# Side-chain replacements in an antibody against chorismate mutase

The target was chorismate mutase from Burkholderia.

Target sequence: MSLNNLRQRIDALDDEIIERLGARLDLVREVAVLKQQSATPVMQPGRVDEVKARCRARGAPLELRGEFVDALYDLIIGEACRIEYEAMSGNE

Starting antibody Fv, numbered sequentially along each chain: VH: QVQLVQSGAEVKKPGASVKVSCKAFGYTFTKHFMHWVRQAPGQGLEWVGWINTDSGETNYAQKFQGRVTMTRDTSISTAYMELSRLRSDDTAVYYCARDSDKTAAMAIWGQGTMVTVSS VL: DIQMTQSPSSVSASVGDRVTIACRASESVAYGLNWYQQRPGKAPQLLIYADSYLQSGVPSRFSGSGSGTDFTLTINSLQPEDFATYYCQQDWYSPYTFGGGTKLEIK

All structures were computed, so every effect on binding is a prediction and not a measurement.

## Round 1: Heavy-chain S100R

Arginine replaced heavy-chain Ser100 in CDR-H3. The serine's contacts were unknown because the starting antibody could not be placed reliably on the target. Predicted binding was weaker, and the starting design remained the running best. The variant's placement was also uncertain, leaving no contacts to explain the result.

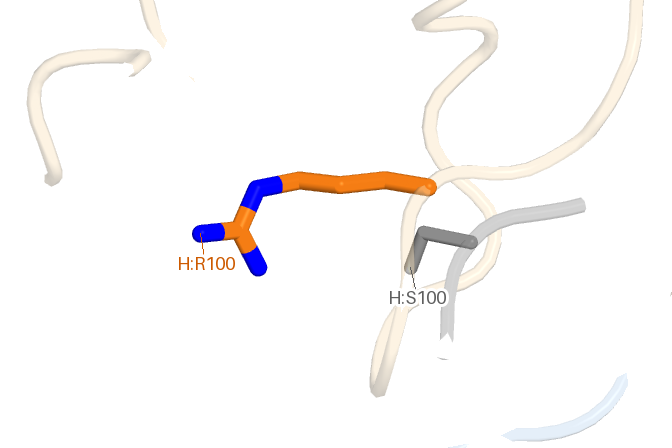
Heavy-chain S100R is shown with the old side chain gray and the new one orange; target residues, blue in other close-ups, are too distant to appear. Dashes in these pictures mark polar contacts in a single prediction; the text follows the consensus of the predictions, so the two can differ.

## Round 2: Heavy-chain K102V

Heavy-chain Lys102, another CDR-H3 residue without assignable contacts, became valine. The variant was predicted to bind more weakly, so lysine stayed. A long, charged side chain had given way to a short, branched one, but without a dependable complex the cause remained open.

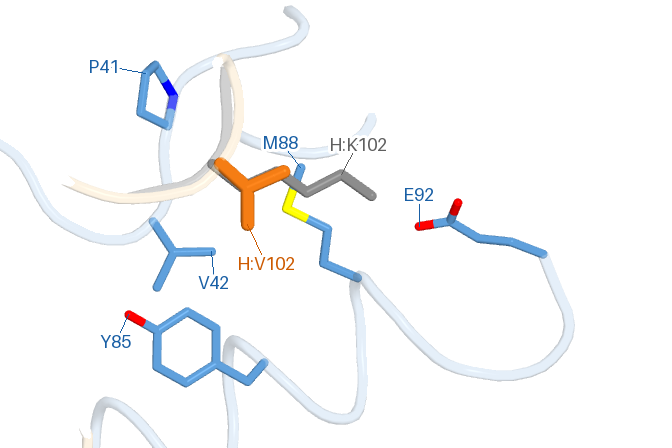
Heavy-chain K102V is shown with target Pro41, Val42, Tyr85, Met88 and Glu92.

## Round 3: Heavy-chain T103S

Serine replaced heavy-chain Thr103 in CDR-H3, whose contacts were likewise unknown. Predicted binding was much stronger, and this variant became the running best.

The antibody now had a well-defined position, with Ser103 against Tyr85 on a target helix. Serine keeps threonine's hydroxyl but lacks its methyl branch, which had probably crowded the interface or restricted the loop's shape.

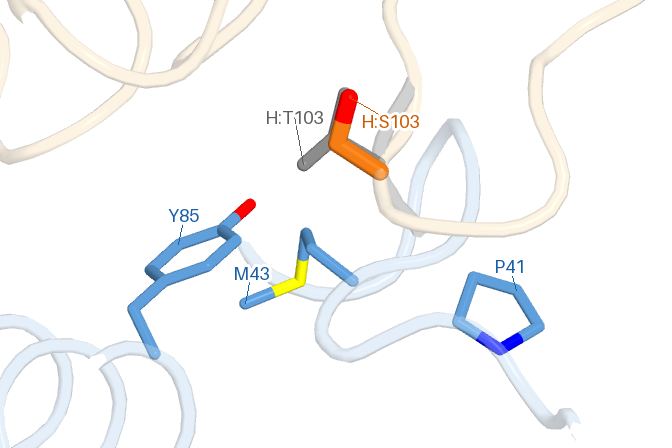
Heavy-chain T103S is shown with target Pro41, Met43 and Tyr85.

## Round 4: Heavy-chain F33E + K102V

Heavy-chain Phe33 in CDR-H1, which rested on target Pro45, became glutamate, while Lys102 became valine. The lysine had formed a backbone-to-backbone hydrogen bond with target Val42, touched Met88 and made a salt bridge with Glu92. By the model, this variant was far less likely to bind, and neither replacement was kept.

No reliable complex remained. Placing a charge beside proline and removing the lysine's charge could both have hurt, but their shares could not be separated.

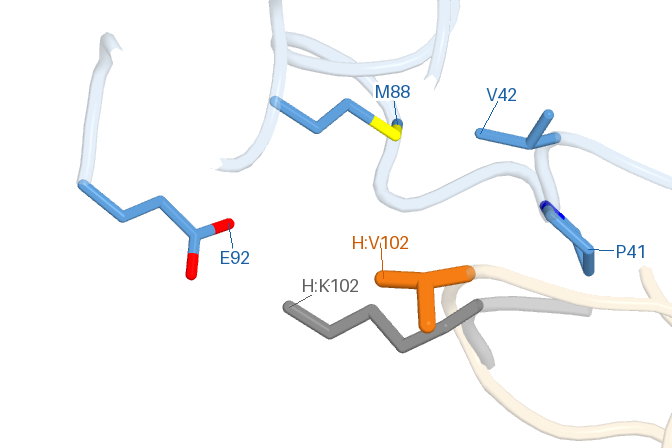
Heavy-chain K102V is shown with target Pro41, Val42, Met88 and Glu92.

## Round 5: Light-chain Y31L

Leucine replaced light-chain Tyr31 in CDR-L1, which lay along the target helix at Gly78, Cys81, Arg82 and Tyr85. The predicted effect was negative, leaving the running best unchanged.

Leucine reached only Cys81 and Arg82. Nearby, CDR-L3 gained contacts with target Gly78 and Asp74 but lost some with Asp49 and Lys52. The shorter, forked side chain probably covered too little of the helix.

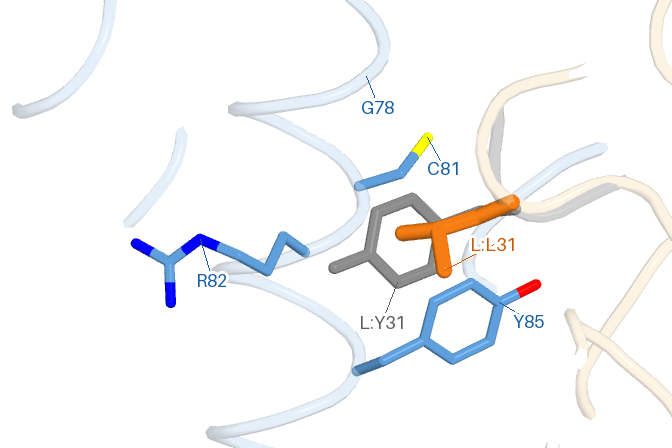
Light-chain Y31L is shown with target Gly78, Cys81, Arg82 and Tyr85.

## Round 6: Heavy-chain A104V

Heavy-chain Ala104 in CDR-H3 touched target Pro45 and shared a backbone hydrogen bond with Met43. With valine in its place, the antibody was predicted to bind worse, so alanine stayed.

Valine touched target Met43, Gln44 and Pro45, but the backbone bond disappeared and CDR-L3 contacts shifted. Its bulk may have held the two backbones apart, a cost that extra packing did not repay.

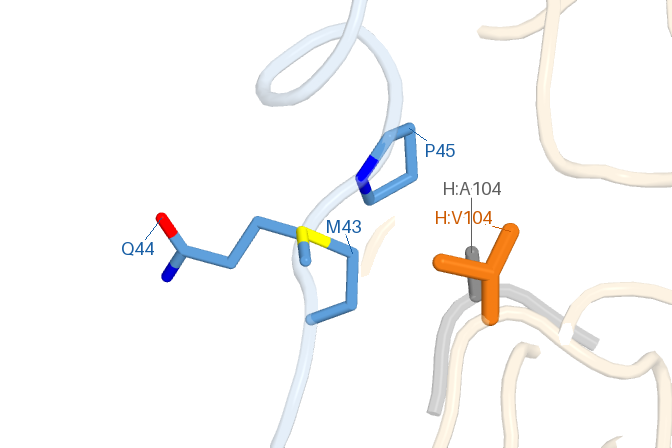
Heavy-chain A104V is shown with target Met43, Gln44 and Pro45.

## Round 7: Heavy-chain F33M

Methionine replaced heavy-chain Phe33, the ring lying against target Pro45. Predicted binding weakened, and phenylalanine was retained. Methionine still touched Pro45, so the contacts alone did not explain the loss. A flat aromatic face may suit the proline ring better than a flexible chain does.

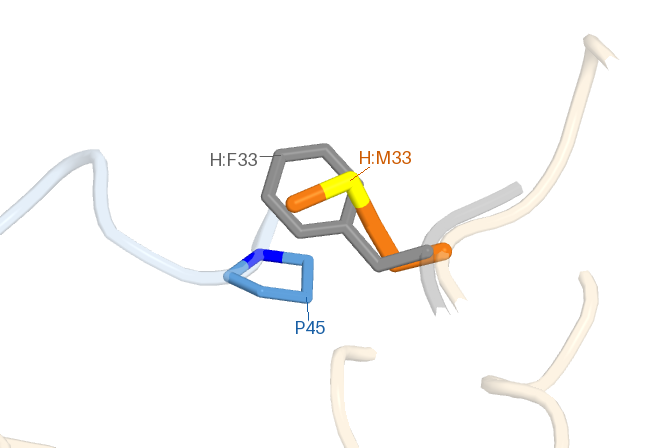
Heavy-chain F33M is shown with target Pro45.

## Round 8: Heavy-chain S103M

Heavy-chain Ser103, which sat against target Tyr85, became methionine. The predicted effect was strongly negative, and serine stayed. The antibody could no longer be placed with confidence. Since threonine had also fared poorly, this position probably had room for only a very small side chain.

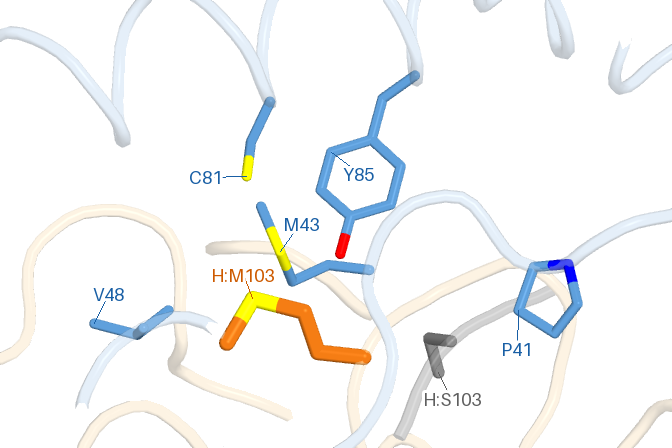
Heavy-chain S103M is shown with target Pro41, Met43, Val48, Cys81 and Tyr85.

## Round 9: Heavy-chain D101R + light-chain Y53F

Arginine replaced heavy-chain Asp101 in CDR-H3, which only grazed target Ala39, Thr40 and Pro41. Phenylalanine replaced light-chain Tyr53 in CDR-L2, which leaned on target Tyr85. The variant was predicted to bind far more weakly and was set aside.

Its position on the target became uncertain. The charge reversal, the missing tyrosine hydroxyl or both could have been responsible.

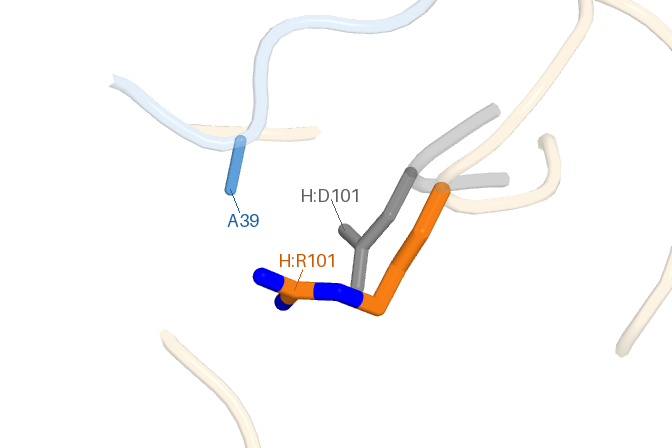
Heavy-chain D101R is shown with target Ala39.

## Round 10: Light-chain Y49H

Light-chain Tyr49, a framework residue packed against target Tyr85 and Met88, became histidine. The model made this variant less likely to bind, so tyrosine remained. Histidine scarcely reached either partner, suggesting that its smaller, more polar ring covered this hydrophobic patch poorly.

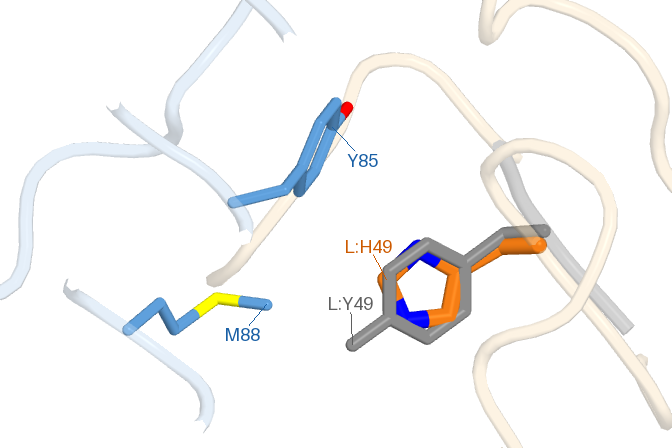
Light-chain Y49H is shown with target Tyr85 and Met88.

## Round 11: Heavy-chain K102I + light-chain S94I

Isoleucine replaced both heavy-chain Lys102, which contacted target Val42, Met88 and Glu92, and light-chain Ser94 in CDR-L3, which hydrogen-bonded to target Asp49 through backbone and side chain. Predicted binding was weaker, and both replacements were dropped.

The backbone bonds survived, but the salt bridge and the serine's side-chain bond did not. Heavy-chain Ile102 touched target Tyr85 instead of Met88, while light-chain Tyr31 lost its Tyr85 contact, among other shifts. With the valine results, this hinted that branched hydrophobic residues suited position 102 poorly, although neither isoleucine was tested alone.

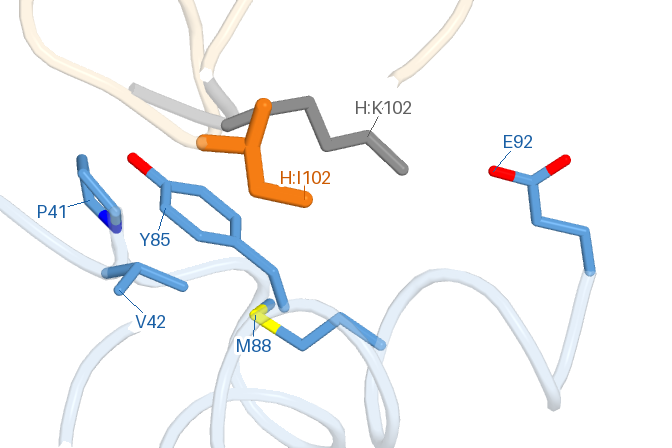
Heavy-chain K102I is shown with target Pro41, Val42, Tyr85, Met88 and Glu92.

## Round 12: Light-chain Y93S

Serine replaced light-chain Tyr93 in CDR-L3, which lay against target Asp49 and Lys52. The antibody was predicted to bind more tightly, and Y93S joined heavy-chain T103S in the running best.

Serine only brushed Asp49, and light-chain Ser94 lost its side-chain bond to that residue. These losses did not explain the gain. Possibly a small polar residue left the charged patch better hydrated or eased the loop's fit.

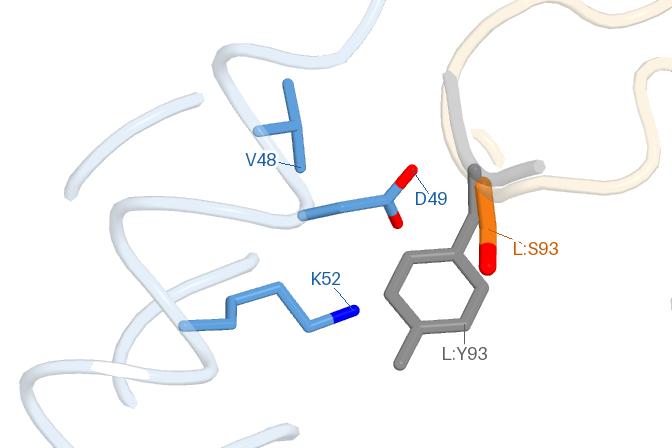
Light-chain Y93S is shown with target Val48, Asp49 and Lys52.

## Round 13: Light-chain Y31M

Light-chain Tyr31, still spanning target Gly78, Cys81, Arg82 and Tyr85, became methionine. The predicted effect was positive, and the replacement was carried forward.

Unlike leucine, methionine preserved all of tyrosine's partners. The unchanged contacts did not account for its advantage over tyrosine, but a long, unbranched chain may have followed the helix surface more closely than a rigid ring.

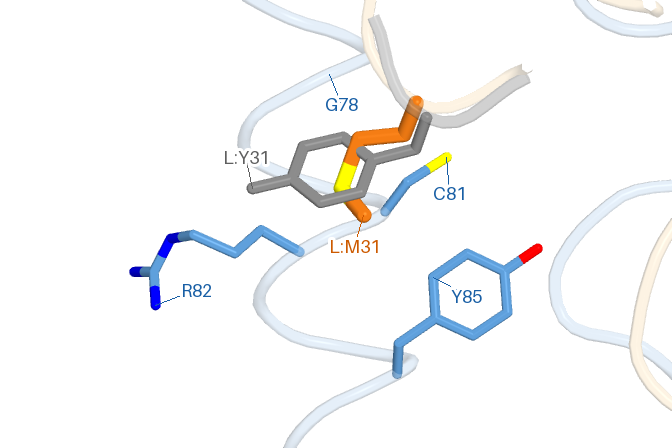
Light-chain Y31M is shown with target Gly78, Cys81, Arg82 and Tyr85.

## Round 14: Heavy-chain D99F

Phenylalanine replaced heavy-chain Asp99 in CDR-H3, which touched target Pro45. Predicted binding was much weaker, and the running best stood.

The ring still met Pro45, but heavy-chain His35 and Ala104 lost contact with it, and Ala104 lost its backbone bond to target Met43. New CDR-L3 contacts with Met43 and Asp49 did not compensate. The large side chain probably wedged the target loop away from its other partners.

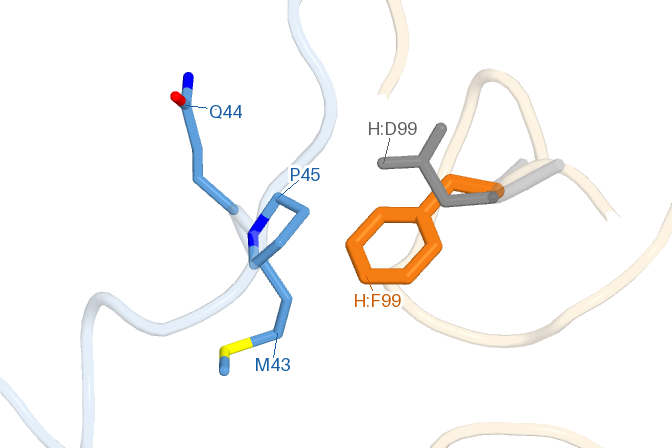
Heavy-chain D99F is shown with target Met43, Gln44 and Pro45.

## Round 15: Heavy-chain D99T + light-chain D51N

Heavy-chain Asp99, beside target Pro45, became threonine, while light-chain Asp51 in CDR-L2, which had no consistent target contact, became asparagine. The variant was predicted to bind better and became the running best.

Thr99 kept the Pro45 contact, and Asn51 found no lasting partner, so the contacts did not explain the improvement. Each replacement removed a negative charge with little change in size, which may have helped against a rather acidic target. Neither could be credited alone.

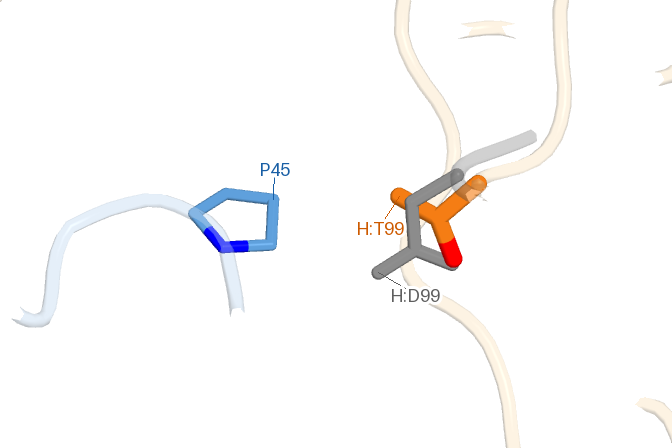
Heavy-chain D99T is shown with target Pro45.

## The best design

The best variant combined heavy-chain D99T + T103S with light-chain Y31M + D51N + Y93S. It had a confidently modelled interface and was predicted to bind far more tightly than the starting antibody.

Final sequence: VH: QVQLVQSGAEVKKPGASVKVSCKAFGYTFTKHFMHWVRQAPGQGLEWVGWINTDSGETNYAQKFQGRVTMTRDTSISTAYMELSRLRSDDTAVYYCARTSDKSAAMAIWGQGTMVTVSS VL: DIQMTQSPSSVSASVGDRVTIACRASESVAMGLNWYQQRPGKAPQLLIYANSYLQSGVPSRFSGSGSGTDFTLTINSLQPEDFATYYCQQDWSSPYTFGGGTKLEIK

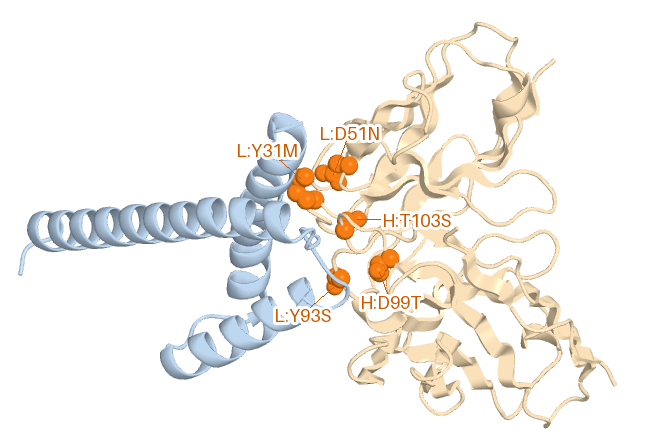
The final complex is shown with the target pale blue, the antibody pale orange and side chains that differ from the start as orange spheres.

## What this target wants from a binder

The predictions favored a close fit around the target loop from Val42 to Gly46. Heavy-chain Lys102 and Ala104 paired with its backbone, while heavy-chain Phe33, His35, Trp50 and Thr99 and light-chain Tyr96 surrounded Pro45. The preferred heavy chain had an aromatic ring at 33, compact residues at 99 and 104, and lysine at 102, although its salt bridge was absent from the final model.

Along the target helix from Asp74 to Ser89, the predictions favored a small serine at heavy-chain 103, flexible methionine at light-chain 31 and tyrosine at light-chain 49, all touching Tyr85. Light-chain Tyr53 and Trp92 added packing and hydrogen bonds. Near target Asp49, serine was preferred to tyrosine at light-chain 93, and the backbone bond from Ser94 persisted.

The predictions argued against added bulk at heavy-chain 99, 103 and 104, and against side chains too short to cover the helix at light-chain 31 and 49. Both variants that introduced arginine into CDR-H3 also fared worse, though one carried a second replacement. Preserving backbone pairing with the target loop appeared to matter more than adding contacts.